The target is a Nudix hydrolase domain-containing protein from Bacillales.

Target sequence: MTVNTAYFGAAGVCVNDEGKLLMVLQGTKEEHKKWSVPSGGKENGETFEECCIREFKEETGFDAKIIKRLFVKKEELEGIGRIEVHYFLVRIIGGTKTIQDPDELIYEIDWKDYEQLQTLDLSFPEDRSVLCEYINLYTTTRKKAVIHE

Starting minibinder sequence: DKELTEEERKRKKELAKALKKLLEEIYEKARKSGGLGARGRIKASPEDKAKVAELQIAIFRIQKNAYLYMFFRWLYKRLGMNFKEFLREAYKQ

Predicted structure:
């Protein structure tokens, strides 16, 4: 692979105790902004895990701990190159919500519940079903535990 | 993804091929002149950067795609180009 034909990146999936998913709203002032989980491109010499933690901190201000890899998303950009993004389940272990984006492309950091995620305009629409499953399973498990006494 | 006409698919493929060829030429020029940075930066002339921008804008206008967004943003960082300006131009019209 040449340096100009492959993008390697990482994304952090974080669901809090309320069953909400941490997301960022990206775009410029002029475009319709879209939601995604915190993510970004890998730098030379770092692991995918290190990339995830660094991008999570840069985009949200939170310090993340990797729990496990969830899946790897691969796409071919026909005639241009390819993309490989590792999605990790992460837990927040520190930091404070802060937008530190030198490109000024991140407008909002917010926690989204299951209902909201079903209709949000996503940067990567194909992620909706997987992300909904994580929130739904978490929320359903907590509701069953409360009701089932 | 929008469904593309056959003419749009052909045009996108031609633009993508031209872009790939241009990037290979830029990389080779930088390699020969010591313009490759340790962190993956690629030195390019203003003229080459303008050609890259034209091709990327044309491709993105045919098919707006989040993976192209990611790839082009990454490439702009490597070339030291202004990604906010790219987005502004690509979303015109």
């Amino acid at each position: 692979m040449t340096v100009n034909t492959a993008y390697f990146g990482a994304a952090g999936v974080c669901v809090n105790d309320e069953g909400k998913l941490l997301m960022v709203l990206q775009g410029t002032k002029e475009e319709h902004k879209k939601w995604s989980v915190p993510s970004g491109g890998k730098e030379n010499g770092e692991t995918f895990e290190e990339c995830c933690i660094r991008e999570f901190k840069e985009e949200t201000g939170f310090d993340a701990k990797i729990i496990k890899r969830l899946f790897v998303k691969k796409e071919e950009l026909e005639g241009i190159g390819r993309i490989e993004v590792h999605y990790f389940l992460v837990r927040i272990i520190g930091g404070t919500k802060t937008i530190q984006d030198p490109d000024e492309l991140i407008y909002e950091i917010d926690w989204k519940d299951y209902e909201q995620l079903q209709t949000l305009d996503l940067s990567f629409p194909e992620d909706r079903s997987v992300l909904c499953e994580y929130i739904n399973l978490y929320t359903t498990t907590r509701k069953k535990a409360v009701i089932h006494e | 993804d929008k469904e593309l006409t056959e003419e749009e698919r052909k045009r996108k493929k031609e633009l993508a091929k031209a872009l790939k060829k241009l990037l290979e030429e830029i990389y080779e020029k930088a390699r020969k002149s010591g313009g490759l940075g340790a962190r993956g930066r690629i030195k390019a002339s203003p003229e080459d950067k303008a050609k890259v921008a034209e091709l990327q804008i044309a491709i993105f206008r045919i098919q707006k795609n989040a993976y192209l967004y990611m790839f082009f943003r990454w490439l702009y960082k490597r070339l030291g180009m202004n990604f906010k300006e790219f987005l502004r131009e690509a979303y015109k019209q």

All structures and outcomes here come from computational prediction of the binding interface, not from measurement.

## Design 1: position 77

The first substitution is lysine 77 to arginine, in the binder's third helix, where the lysine makes no lasting contact with the target. The model says this leaves the interface about as strong as before.

Arg77 forms salt bridges with target Glu55, Glu58 and Asp103 but also sits near target Arg54, whose positive charge may offset them. The starting sequence remains the working design.

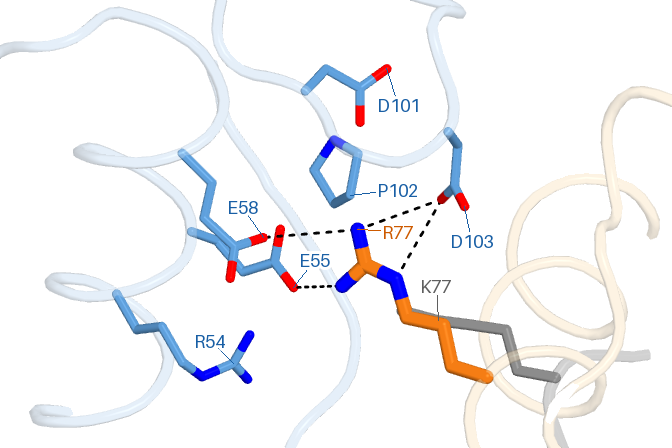
Lysine 77 to arginine near target Arg54, Glu55, Glu58 and Asp103, with the old side chain gray, the new one orange and target residues blue. In every panel, a dashed line is a polar contact in that particular model; the text follows the consensus of the predictions, so the two can differ.

## Design 2: position 87

Leucine 87, in the fourth helix and resting against target Thr28, changes to isoleucine. Predicted affinity stays about the same.

Ile87 also meets Thr28, so either branched hydrophobic shape seems to serve. Leucine stays.

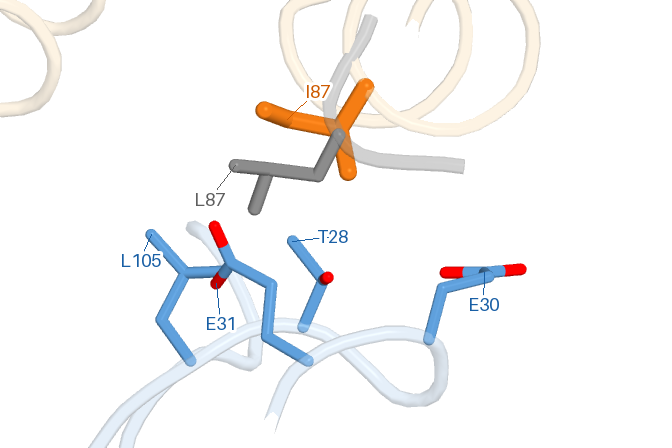
Leucine 87 to isoleucine, with target Thr28, Glu30, Glu31 and Leu105.

## Design 3: position 91

Near the end of the fourth helix, tyrosine 91 lies against target Glu31 and changes to lysine. Per the model, this probably does not alter affinity much.

Lys91 contacts target Glu30 instead, while binder Lys64 gains a salt bridge to Glu31, possibly compensating for the missing ring. The substitution is not kept.

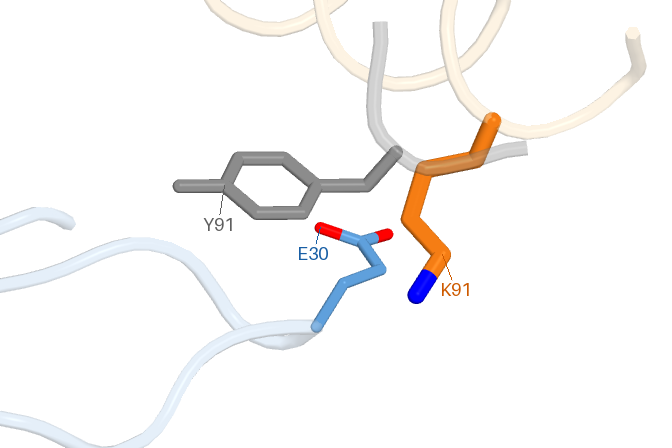
Tyrosine 91 to lysine beside target Glu30, with the old binder overlaid on the new pose.

## Design 4: position 13

In the first helix, lysine 13 only grazes target Glu78 and changes to leucine. With this substitution, predicted binding goes up.

Leu13 settles against Glu78. The lysine was forming no salt bridge there, and a less flexible hydrophobic side chain may fit better along the glutamate's carbon stem. This becomes the working design.

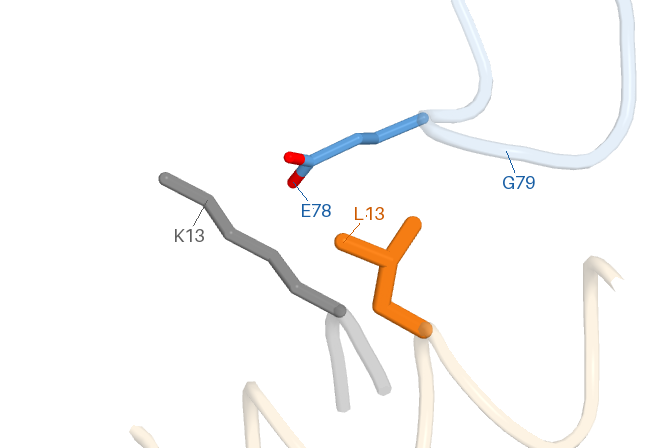
Lysine 13 to leucine, with target Glu78 and Gly79.

## Design 5: positions 9, 16 and 83

This design combines arginine 9 to lysine, alanine 16 to leucine and phenylalanine 83 to glutamine. In the first helix, Arg9 forms a salt bridge with target Glu78, and Ala16 touches target Gly79 and Ile80. Phe83, in the fourth, meets target Leu105. Against the working design, the variant is predicted to bind more weakly.

Lys9 loses the salt bridge, while Leu16 and Gln83 keep their predecessors' partners. The lost charge pair, extra bulk against the target loop or a polar group beside Leu105 could each be responsible. All three substitutions are dropped.

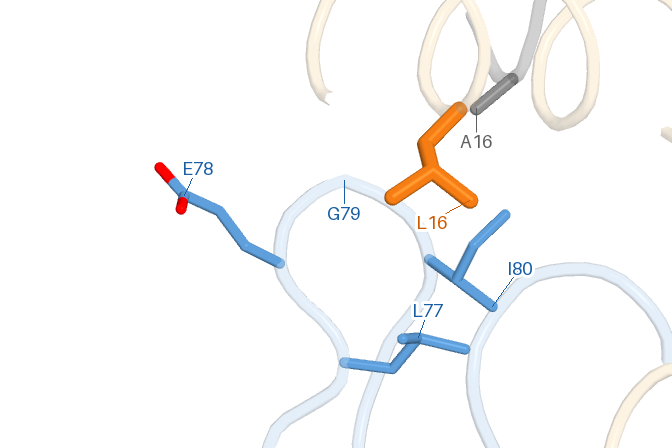
Alanine 16 to leucine, with target Leu77, Glu78, Gly79 and Ile80.

## Design 6: position 88

Arginine 88, which lies along target Glu30 and forms a salt bridge with it from the fourth helix, changes to lysine. The model returns essentially unaltered binding.

The shorter Lys88 only brushes Glu30, suggesting that this salt bridge contributes little. Arginine stays.

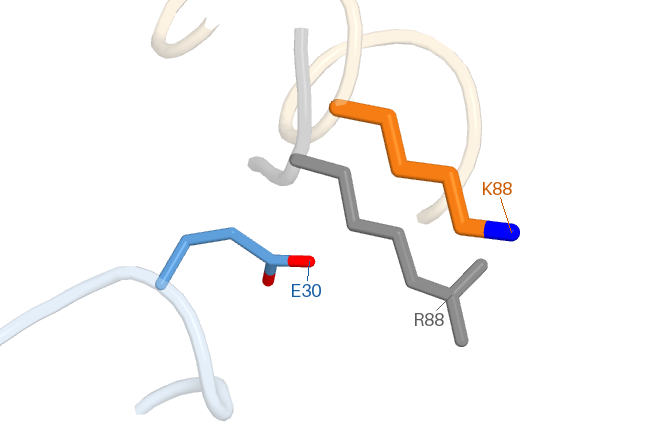
Arginine 88 to lysine beside target Glu30.

## Design 7: positions 13, 73 and 78

The substitutions are leucine 13 to lysine, arginine 73 to lysine and arginine 78 to lysine. Leu13 contacts target Glu78. In the third helix, Arg73 hydrogen-bonds to target Gln26, pairs with Glu59 and touches Leu105, while Arg78 skims target Asn44. The model says the interface holds at about the same strength.

Lys13 loses hold of Glu78, Lys73 keeps Leu105 and pairs with target Asp103 instead, and Lys78 still skims Asn44. Since Leu13 helped on its own, the other substitutions may be offsetting its removal. The working design is unchanged.

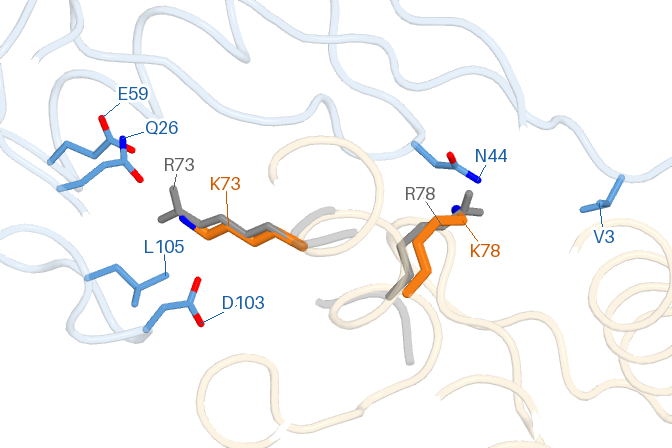
Arginine 73 to lysine and arginine 78 to lysine, with target Gln26, Asn44, Glu59, Asp103 and Leu105.

## Design 8: position 67

Tyrosine 67, in the third helix, changes to glutamate. The tyrosine nestles among target Lys73, Glu75, Leu77, Ile83 and Phe124 and hydrogen-bonds to Glu126. Predicted affinity goes down.

Glu67 retains contact only with Glu75 and Ile83, and brings negative charge close to Glu75 and Glu126. Losing the ring's broad contact is a likely cause, perhaps compounded by repulsion. Tyrosine stays.

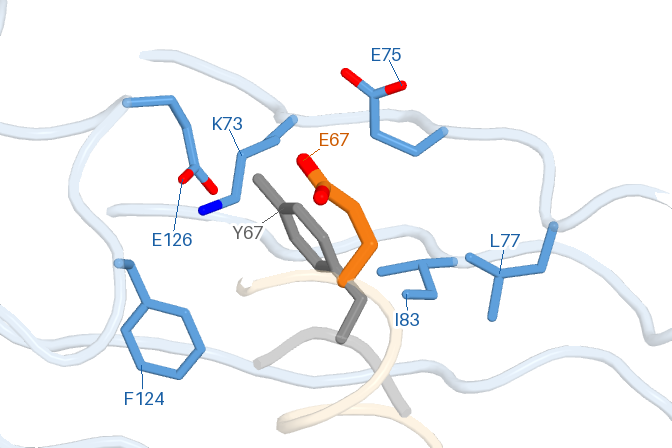
Tyrosine 67 to glutamate among target Lys73, Glu75, Leu77, Ile83, Phe124 and Glu126.

## Design 9: positions 16, 20 and 74

This design makes alanine 16 to serine, lysine 20 to arginine and tryptophan 74 to tyrosine. Ala16 touches target Gly79 and Ile80, and Lys20, one helical turn along, grazes target Thr5 and Gly79. Trp74, in the third helix, lies against target Tyr7 and Gly41. Per the model, the combination probably boosts affinity.

Ser16 keeps the same partners, and Arg20 makes fuller contact with target Thr5, Gly79 and Ile80. Tyr74 keeps the tryptophan's contacts and adds a hydrogen bond to the backbone of target Lys42. Binder Leu23 and Tyr27 also engage target Asn4. A closer fit near the target's N-terminus may explain the gain, though no single substitution can be credited. All three enter the working design.

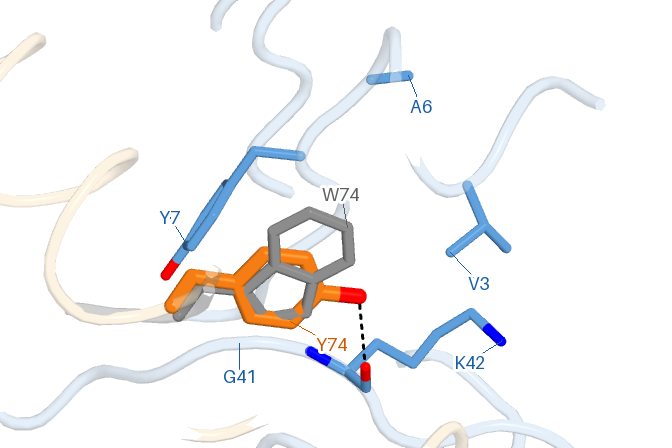
Tryptophan 74 to tyrosine, with target Ala6, Tyr7, Gly41 and Lys42.

## Design 10: position 69

Tyrosine 69, in the third helix and only lightly touching target Glu31 and Leu105, changes to arginine. With this substitution, binding is expected to rise.

Arg69 forms a salt bridge with Glu31, and binder Leu87 now contacts that glutamate too. A long, positive side chain probably suits this acidic loop better than a loosely placed ring. The gain comes even though binder Tyr74 loses its hydrogen bond to target Lys42. Arg69 joins the working design.

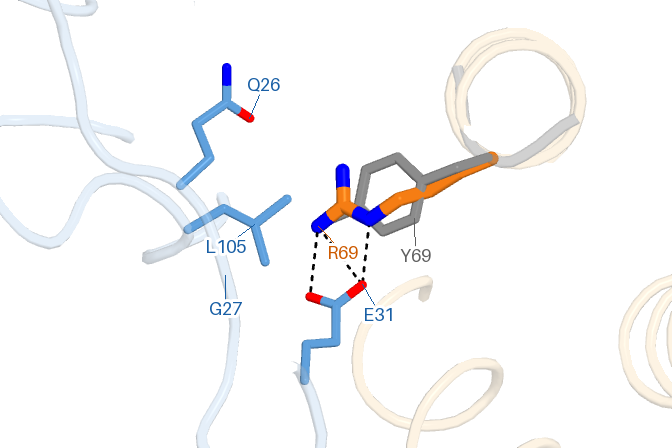
Tyrosine 69 to arginine, with target Gln26, Gly27, Glu31 and Leu105.

## Design 11: positions 39, 69 and 91

The substitutions are arginine 39 to tyrosine, arginine 69 to leucine and tyrosine 91 to lysine. Arg39, in a binder loop, forms a salt bridge with target Glu43 near target Arg54. Arg69 pairs with target Glu31, and Tyr91 rests against target Glu30 and Glu31. This variant is predicted to bind less tightly than the working design.

Tyr39 only brushes target Glu43 and Asn44, Leu69 has no stable partner, and Lys91 keeps just Glu30. Binder Lys64 picks up Glu31, but binder Phe71 loses target Thr5 and Tyr7. Lys91 alone was neutral earlier, so the lost arginine salt bridges are the likelier causes. None of the three is kept.

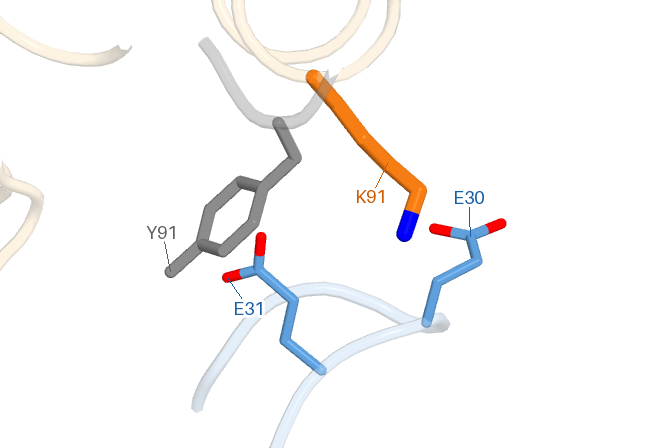
Tyrosine 91 to lysine, with target Glu30 and Glu31.

## Design 12: position 17

Lysine 17, in the first helix and just within reach of target Gly79, changes to isoleucine. The model reports about the same binding.

Ile17 is equally marginal, so this position probably lies too far out for added hydrophobicity to help. Lysine stays.

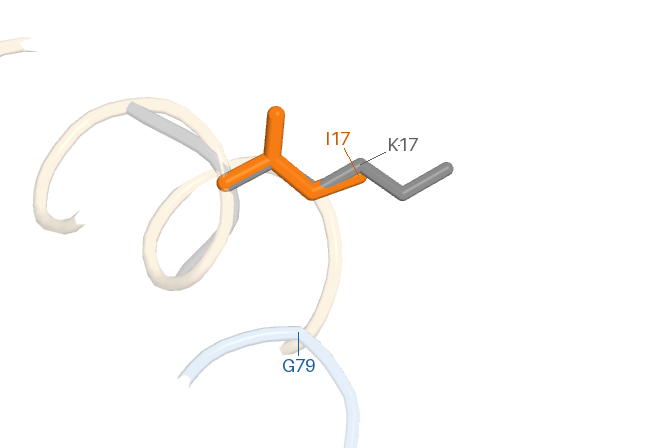
Lysine 17 to isoleucine near target Gly79.

## Design 13: position 65

Asparagine 65, in the loop before the third helix, grazes target Leu77 and changes to aspartate. The model says interface strength is largely unaffected.

Asp65 has no consistent target partner, and there was apparently little contact to lose. The substitution is not kept.

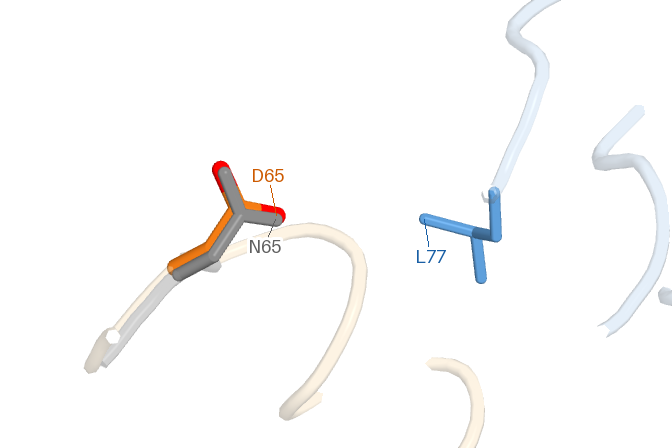
Asparagine 65 to aspartate near target Leu77.

## Design 14: position 87

Leucine 87, which now lies against target Glu31, changes to methionine. Predicted affinity holds roughly level.

Met87 touches target Thr28 instead. Together with the isoleucine result, this suggests a site that accepts various medium-sized hydrophobic side chains. Leucine stays.

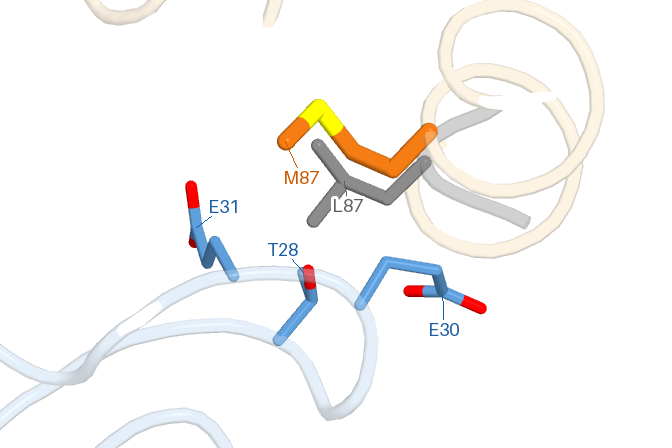
Leucine 87 to methionine, with target Thr28, Glu30 and Glu31.

## Design 15: position 67

Tyrosine 67 changes to asparagine. Here the tyrosine contacts target Glu75, Ile83 and Phe124 and hydrogen-bonds to target Lys73 and Glu126. Per the model, this probably lowers affinity.

Asn67 keeps Ile83, Phe124 and the hydrogen bond to Glu126, but loses Lys73 and Glu75. Since this neutral replacement and glutamate both fall short, the ring's size and reach appear to matter beyond charge alone. Tyrosine stays.

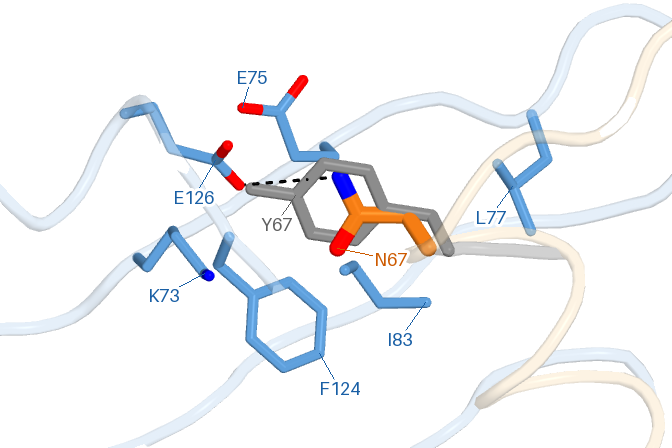
Tyrosine 67 to asparagine among target Lys73, Glu75, Ile83, Phe124 and Glu126.

## Design 16: position 68

Leucine 68, in the third helix and against target Leu77, changes to asparagine. With this substitution, predicted binding stays about where it was.

Asn68 only skims target Leu77 and Ile80, suggesting that the leucine's hydrophobic contact is dispensable. The working design is unchanged.

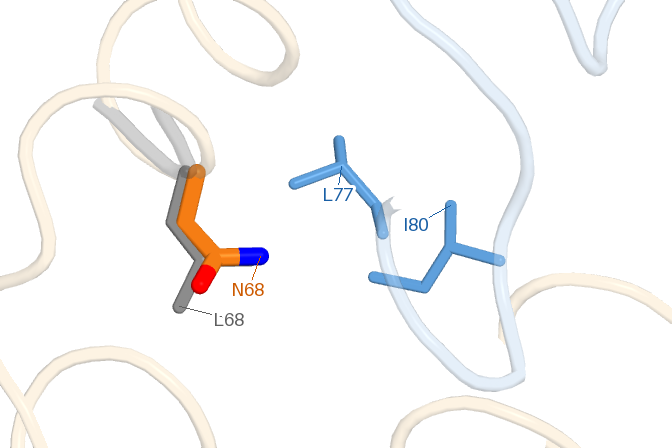
Leucine 68 to asparagine, with target Leu77 and Ile80.

## What the predictions favor

The best overall is design 10, which carries Leu13, Ser16, Arg20, Arg69 and Tyr74. It is predicted to bind far better than the start, with a confidently modelled interface.

Final sequence: DKELTEEERKRKLELSKALRKLLEEIYEKARKSGGLGARGRIKASPEDKAKVAELQIAIFRIQKNAYLRMFFRYLYKRLGMNFKEFLREAYKQ

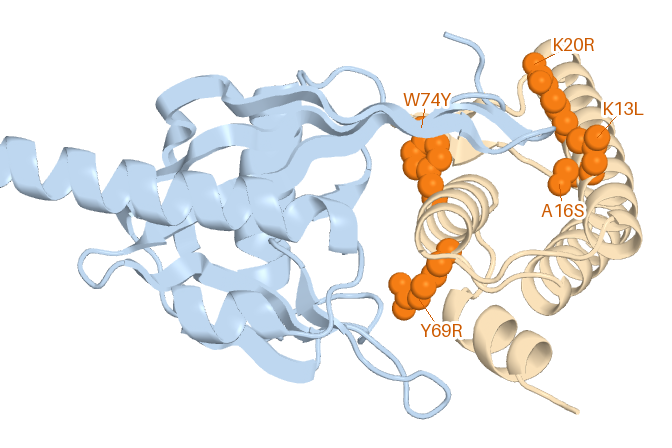
The final complex, with the target pale blue, the binder pale orange and side chains that differ from the start as orange spheres.

The binder's third helix carries the core of the interface. The predictions favor tyrosine at 67, spanning hydrophobic target Ile83 and Phe124 and charged Lys73 and Glu126. Binder Met70 and Phe71 cover target Tyr7 and Ile83, with Phe71 also reaching Leu77 and Ile80, though neither binder residue was varied.

Around this core, the target's acidic residues appear to suit long, positive side chains. Arginine at 69, facing target Glu31, has the clearest support, and binder Arg39 and Arg73 also form salt bridges. Extra charge pairs do not always help, as Arg77 shows. In the first helix, the predictions favor leucine at 13 against target Glu78, while Ser16 and Arg20 are supported only as a set with Tyr74.

Binder positions 17, 65, 68, 77, 87, 88 and 91 tolerate the single substitutions tried. The predictions argue against a smaller polar or acidic residue at 67 and, less directly, against giving up the arginine salt bridges at 9, 39 and 69.